# Designing a minibinder against ribosomal protein bS16: reading the interface one change at a time

The target is the small ribosomal subunit protein bS16 from Candidatus Desantisbacteria. The binder is an 81-residue helical minibinder.

Target sequence: MLKIRLRRMGKINRPYYKIVVCNSSVASKTGKYIDTVGQYIPKRKPPVIEINREKLDSWVKKGAAVSDTVGFLLKSGRSVEEEKPAVVTEAAGTSG

Starting binder sequence: SKILREVRDLFEYFGESKDLKYMYIKLRRLINILENKKRPTELDIELRIALLIISDRIKDGDSVEEIDRVVNDHTDMFFNQ

Predicted complex (target, then binder):
């Protein structure tokens, strides 16, 4: 079964999540994912909630289930404009 | 606030016990409280997302180690600046 959920990325104390499409029936042991449809960056001010709605809807049409977290991000956030390419935020990890 | 303290207590309890059933029950209660807030603060929204992330991982059958990692990340985020 395809599922759209958050995959943890980033470093300790700097959680950063990709919103990914994965096959939940295959196994948790590999951690593989098929595609990305957005991101959630809680440490930003304001927190970044970006969801490619067209891509997400396409996967839902193919039978992907939306997790409760992603469902809430869709409600609490806003549809993200897709005009910008996915800008790789520079890892501002030069503290110290 | 009372909700922030309850989240802290729950995360500390889970760090010791690793009791997924108790964790899940308490997470769902806290999520419901946050859902019913009429004017949630930024912190309330961040807490709700964190609780939902952990709740989803438990529902999906993720390992205790994976869930503990996420709990620890969010503990640091909210309580250990």

This site poses a mixed chemical problem. The target offers a greasy patch, with F72 and L73 on a helix and L6, Y17 and Y40 on neighboring strands. Around it sits a lot of positive charge: K3, R5, R8, K43 and R78. At one edge the sign flips, because the target's D68 is acidic. A binder has to cover the grease while matching charges that change across a short distance.

The starting design does this mostly with its third helix. Binder I45, I49, L52 and I53 cover the apolar patch, D60 pairs with the target's K3 and R5, and K59 pairs with D68, as does R28 from helix 2. On helix 4, D73 pairs with the target's R8 and H74 hydrogen-bonds to Y17.

The structures here are computed, and so is every effect on binding: each is a call based on how a structure prediction model scored the interface, not a measurement. Each mutant is built on the running best, the strongest design up to that point.

## D68->E and R69->M

This mutant changes two neighbors on helix 4 of the binder. Taken together, D68->E and R69->M appear to favor binding in the model, so both are carried forward. Binder position 68 has no steady target contact before or after. At 69, the arginine only grazes the target's R8, while the methionine packs against it. A likely reason is that an uncharged, flexible side chain sits beside R8 more comfortably than another positive one, though the pair was not separated.

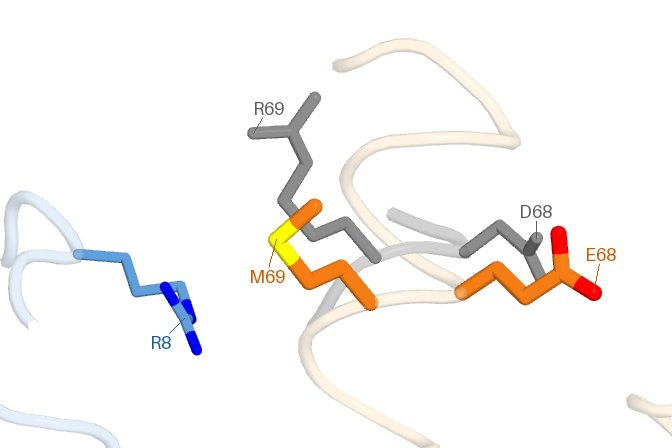
Binder change R69->M, with D68->E, beside the target's R8; the old side chain is gray, the new one orange and the target blue. In every panel, a dashed line is a polar contact in that particular model; the text counts only contacts that most of the models share.

## L52->F and D60->Q

Both changes fall on helix 3 of the binder. The predicted binding outcome, with the running best as the point of comparison, is a large loss, and neither change is kept. In the running best, L52 packs on the target's T69 and F72 and its backbone hydrogen-bonds to T69, while D60 forms salt bridges with K3 and R5. The mutant has no reliable modelled pose, so its new contacts can't be read. Glutamine does give up the negative charge that faced two basic residues, which may be part of the problem.

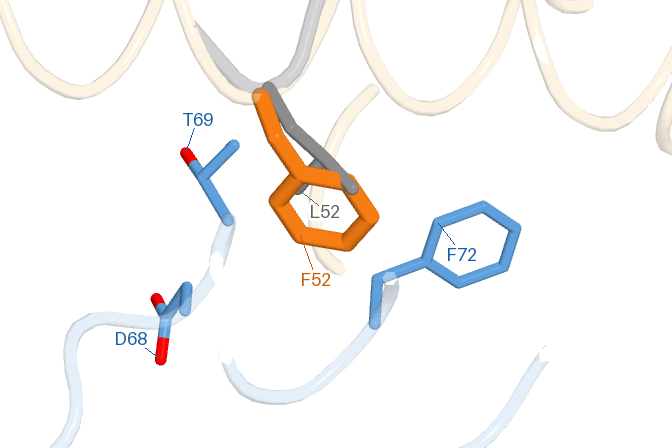
Binder change L52->F, with the target's D68, T69 and F72.

## I45->V and I53->V

Two helix 3 isoleucines each lose one carbon. For this binder, the pair is predicted to hinder binding badly, and the running best stands. V45 still packs on the target's F72, as I45 did. Position 53 changes more: I53 reaches L6, Y17, Y40 and T69, whereas V53 keeps only Y17 and T69, along with its backbone hydrogen bond to T69. The shorter side chain probably fills the pocket less well.

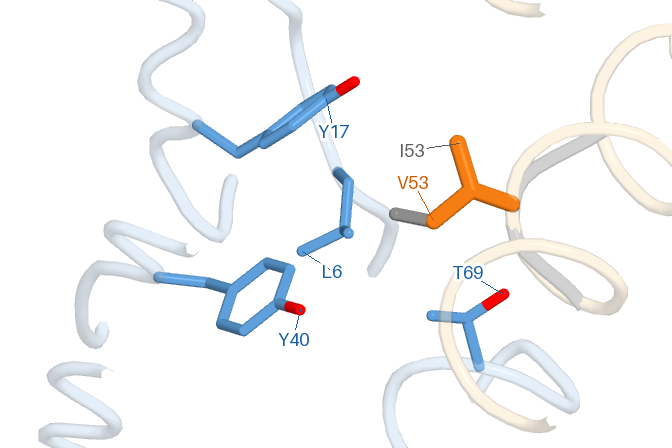
Binder change I53->V, with the target's L6, Y17, Y40 and T69.

## M69->W and D73->N

This helix 4 mutant enlarges one side chain and removes the charge from another. As long as both changes are included, the binder is expected to underperform the running best by a wide margin, so neither stays. W69 still packs on the target's R8 and adds I12. D73, however, had a salt bridge with R8, a hydrogen bond to the backbone of N13 and packing on P15; N73 merely brushes I12 and N13. Asparagine is similar in size but neutral, so the lost charge is a plausible cause.

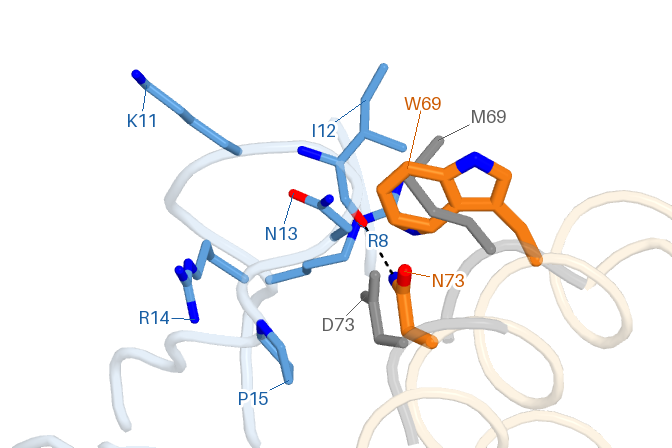
Binder changes M69->W and D73->N, near the target's R8, K11, I12, N13, R14 and P15.

## R28->F and R57->T

One arginine on helix 2 and one on helix 3 are replaced. Predicted effect on affinity, R28->F with R57->T: detrimental, and the running best is unchanged. R28 forms a salt bridge with the target's D68, and F28 finds no steady partner. R57 hydrogen-bonds to the backbone of L6 despite sitting near the like-charged R5; T57 only skims R5. The mutant escapes that repulsion but gives up two polar contacts, which seems a poor trade.

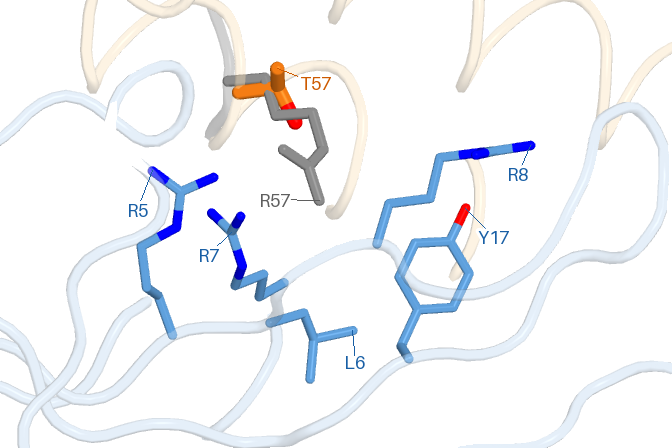
Binder change R57->T, with the target's R5, L6, R7, R8 and Y17.

## R48->K and L52->A

Here one helix 3 change is conservative and the other trims a side chain hard. Modelled in complex with the target, the R48->K, L52->A variant is seemingly a weaker binder, and it is set aside. K48 packs on the target's F72 just as R48 did, and A52 keeps the contacts of L52 with T69 and F72. The losses are nearby: binder I45 and I49 both come off F72, with only I31 moving onto it. Alanine's small size may leave the apolar patch loosely filled.

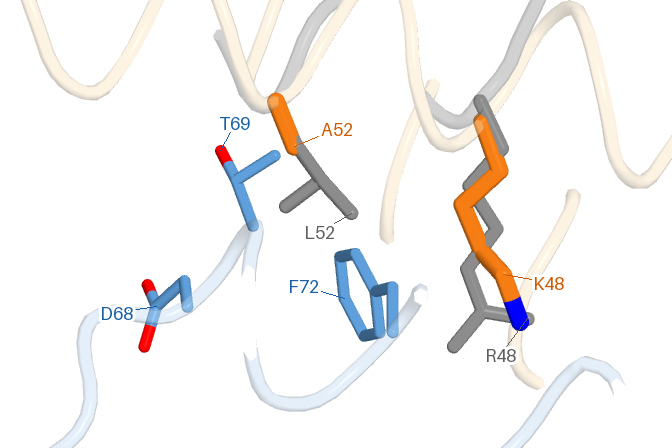
Binder changes R48->K and L52->A, with the target's D68, T69 and F72.

## E46->K and I53->V

I53->V returns, now beside a charge reversal on the same helix. Taken together, these changes appear to disfavor binding in the prediction, and they are dropped. K46 still packs on the target's P47. V53 keeps L6 and Y17 but loses Y40, T69 and the backbone hydrogen bond to T69. Elsewhere, binder D62 loses its salt bridge with R5, and D73 and H74 rearrange around Y17. Reduced apolar reach at 53 fits the result, but the charge change at 46 can't be ruled out.

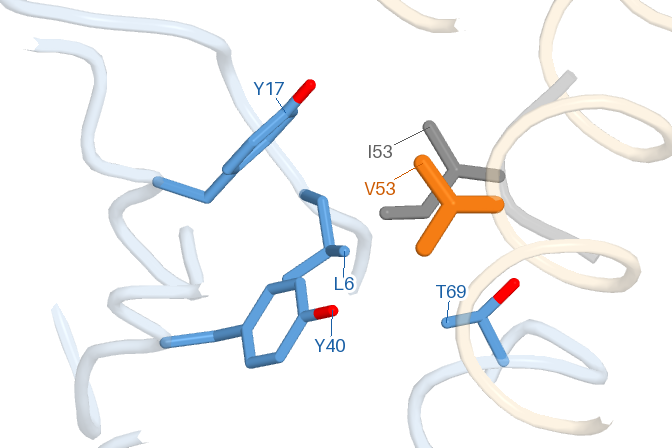
Binder change I53->V, made alongside E46->K, with the target's L6, Y17, Y40 and T69.

## D60->V and D73->E

Two acids change, one to a neutral residue and one to a longer acid. The computed outcome, with the running best as the point of comparison, is a large loss, so D60 and D73 remain. No reliable pose emerges. What is at stake is clear from the running best: D60 pairs with the target's K3 and R5, while D73 pairs with R8, hydrogen-bonds to the backbone of N13 and packs on P15. Valine cannot make a salt bridge. Glutamate could, so its share of the damage is uncertain.

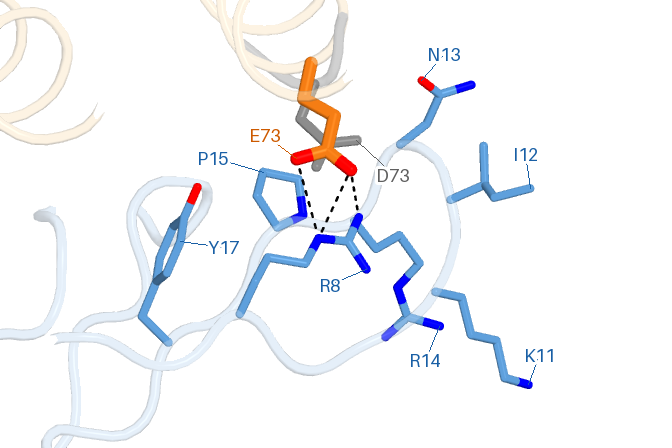
Binder change D73->E, with the target's R8, K11, I12, N13, R14, P15 and Y17.

## I53->V and K59->D

This mutant pairs the valine at 53 with a reversed charge at 59, also on helix 3. For this binder, the combination is predicted to hinder binding severely, and it goes no further. K59 forms a salt bridge with the target's D68; D59 instead places one acid near another. V53 again loses Y40 and T69, and D62 loses its pairing with R5. A new hydrogen bond from binder D56 to S67 does not make up for this. Repulsion at D68 is a likely contributor.

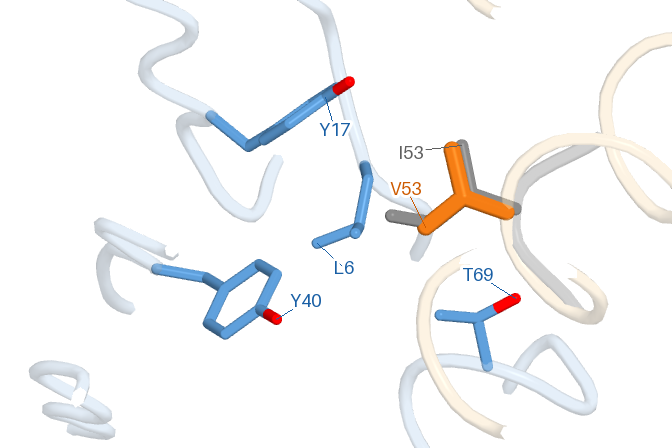
Binder change I53->V, made alongside K59->D, with the target's L6, Y17, Y40 and T69.

## R48->I and H74->F

Two polar side chains, on helices 3 and 4, become apolar. As long as both changes are included, the binder is expected to outbind the running best, and both are carried forward. I48 keeps the packing on the target's F72, and F74 swaps a hydrogen bond to Y17 for packing against its ring. Binder E42 also gains a salt bridge with R78, and I45 packs on R78, though D62 loses its salt bridge with R5. Apolar side chains plausibly suit these aromatic neighbors, but which change matters more is unknown.

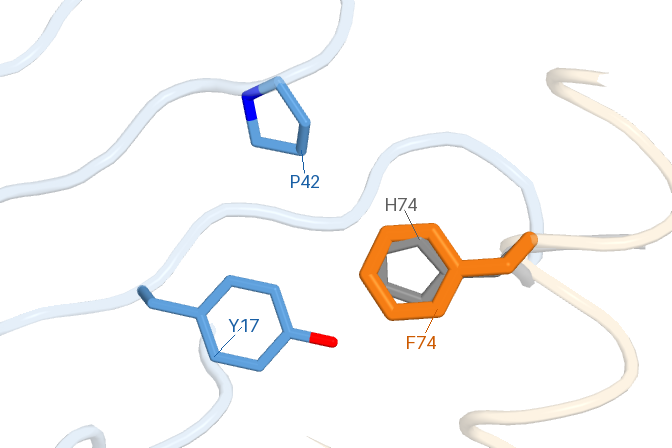
Binder change H74->F, with the target's Y17 and P42.

## R57->K and D76->S

One change swaps a basic residue for another; the other removes an acid on helix 4. Predicted effect on affinity, R57->K with D76->S: none to speak of, and the running best stays as it was. K57 grazes the target's L6 and R8, much as R57 did. D76 had a salt bridge with K43, while S76 just touches N13. Meanwhile, binder D62 recovers a salt bridge with R5, which may offset that loss.

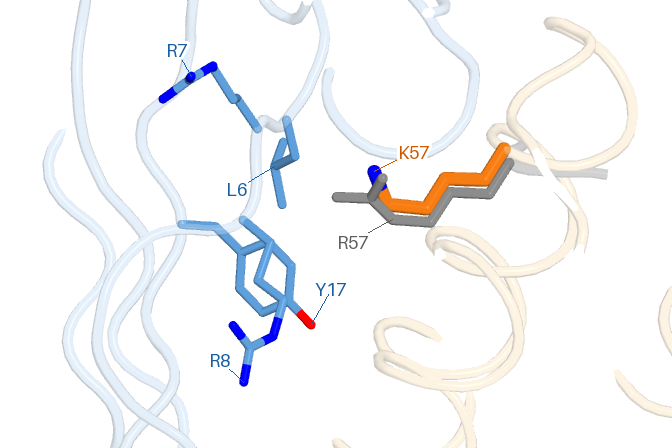
Binder change R57->K, with the target's L6, R7, R8 and Y17.

## E42->D and D62->W

An acid on helix 3 gets shorter, and a loop acid becomes a large aromatic. Modelled in complex with the target, the E42->D, D62->W variant is seemingly a weaker binder, and neither change is kept. The whole pose shifts. D42 packs on the target's P47 rather than pairing with R78, and W62, like D62, only skims S28. Binder I45 comes off R78 and I53 comes off Y40, although E46 picks up a salt bridge with K43. Aspartate's shorter reach could explain the lost pairing with R78.

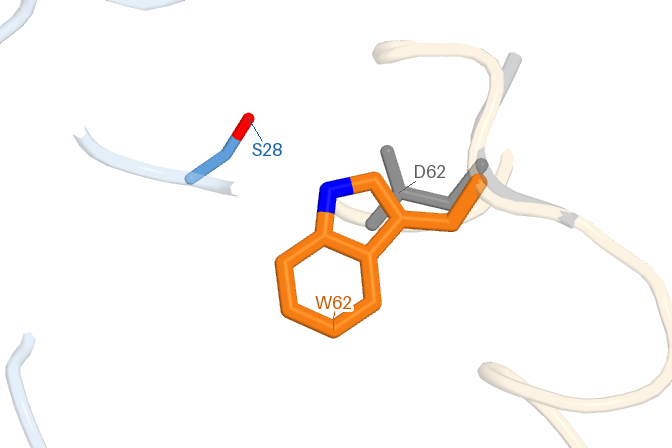
Binder change D62->W near the target's S28, with the old binder laid onto the new pose.

## I25->R and Q81->N

These changes sit on helix 2 and in the loop at the chain's end. Taken together, they appear to be binding-neutral in the model, and the running best is retained. None of the side chains, old or new, has a steady target contact, which is the simplest explanation. Small shifts elsewhere, such as binder D60 packing on the target's R5, come with no clear benefit.

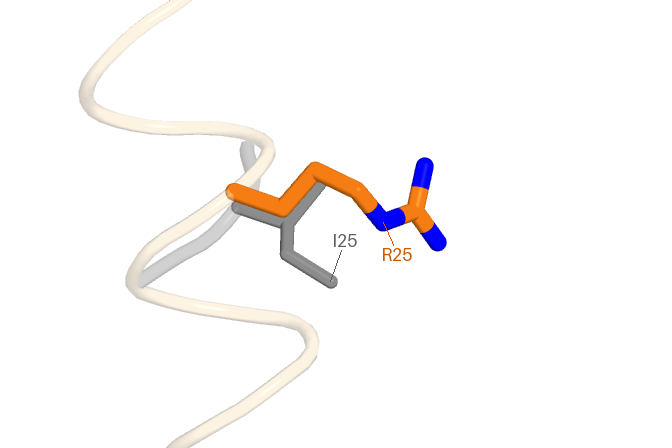
Binder change I25->R, with no target residue close enough to be drawn.

## L52->R and D60->P

Helix 3 receives a charge at 52 and a proline at 60. The predicted binding outcome, with the running best as the point of comparison, is a large loss, and both changes are rejected. L52 packs on the target's D68, T69 and F72, and D60 pairs with K3 and R5. The mutant gives no reliable pose to compare. Proline commonly disturbs helices and also removes the acid here, while arginine puts a charge where an apolar side chain met F72. Either could be to blame.

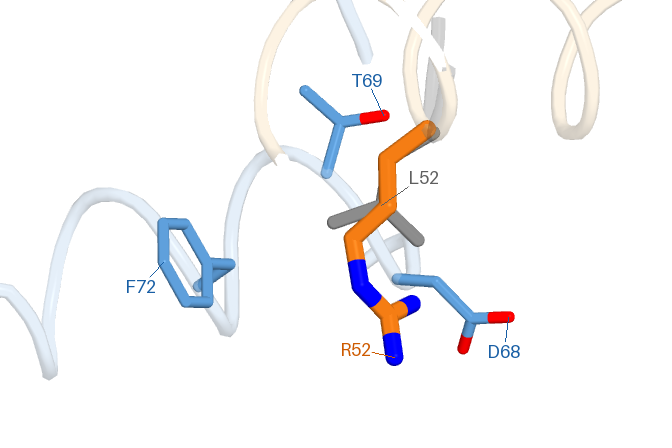
Binder change L52->R, laid onto the earlier design's pose, with the target's D68, T69 and F72.

## L52->V and F74->S

This mutant trims an apolar side chain on each of helices 3 and 4. For this binder, the pair is predicted to hinder binding, so L52 and F74 stay. V52 keeps the target's D68 and T69, including the backbone hydrogen bond to T69, but no longer packs on F72. S74 loses Y17 entirely. Binder E42 and I45 also lose R78. Less apolar cover at two places is a reasonable explanation.

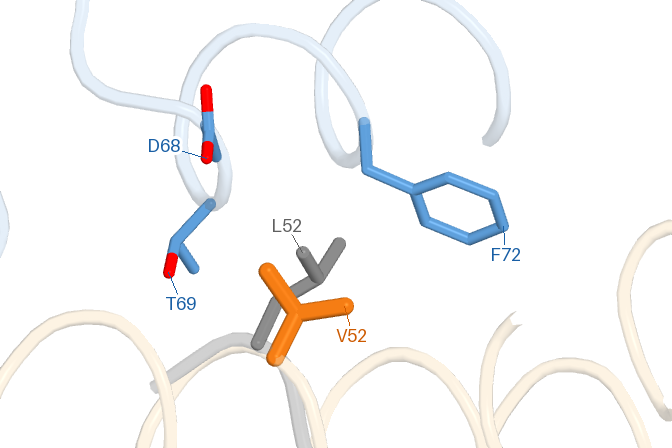
Binder change L52->V, with the target's D68, T69 and F72.

## E42->K and F74->Y

A charge is reversed on helix 3, and a hydroxyl is added to the ring on helix 4. As long as both changes are included, the binder is expected to fall far short of the running best, which is left unchanged. E42 pairs with the target's R78, but K42 has no steady contact and carries the same charge as R78. F74 packs on Y17; Y74 merely grazes Y17, Y40 and P42. The reversed charge probably hurts, but the tyrosine may contribute too.

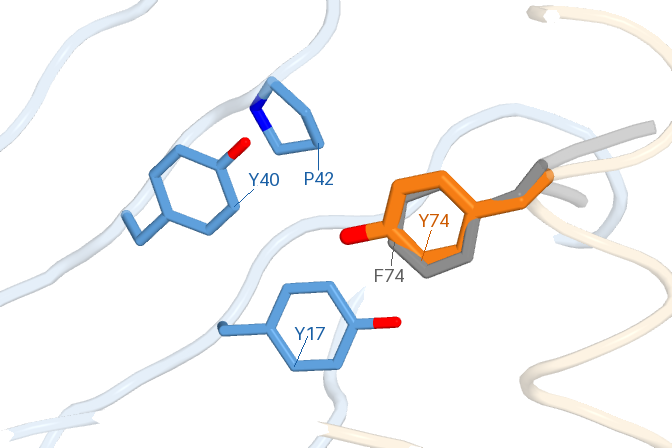
Binder change F74->Y, with the target's Y17, Y40 and P42.

## The overall best design

The best design carries R48->I, D68->E, R69->M and H74->F, and is predicted to bind better than the starting design.

Final binder sequence: SKILREVRDLFEYFGESKDLKYMYIKLRRLINILENKKRPTELDIELIIALLIISDRIKDGDSVEEIEMVVNDFTDMFFNQ

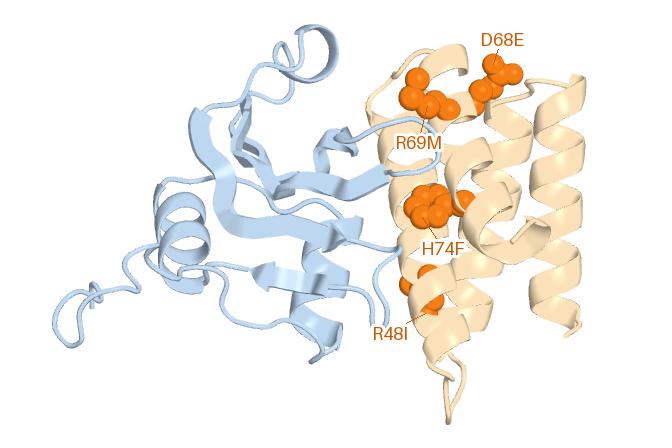
The whole final complex, target pale blue and binder pale orange, with the side chains that differ from the start shown as orange spheres.

## What this target wants from a binder

The predictions favor an apolar ridge on helix 3, facing the target's F72, L73, Y17, Y40 and L6. Binder I45, I48, I49, L52 and I53 form it. Position 53 seems to want the full reach of isoleucine: valine appears in three losing mutants and gives up Y40 each time, though always with a partner change. Position 52 seems to want leucine, since phenylalanine, alanine, arginine and valine all sit in losing pairs.

Around that ridge, charge should mirror the target. Acids suit the basic side: D60 opposite K3 and R5, D73 opposite R8, and E42 opposite R78. Every mutant that altered one of these lost, again with a second change present. Next to the target's D68, bases fit better, as with R28 and K59. D76 looks more forgiving, as losing its salt bridge with K43 came at no predicted cost.

On helix 4, the predictions favor phenylalanine at 74 against Y17 and methionine at 69 against R8, each supported only as part of a pair. Positions without steady contact, such as 25 and 81, appear free to vary.

What to avoid, on this evidence, is trimming the apolar ridge, neutralizing the acids that face the basic rim, placing an acid beside D68, or putting proline in helix 3. These remain predictions, and single-change mutants tested at the bench would be the way to settle them.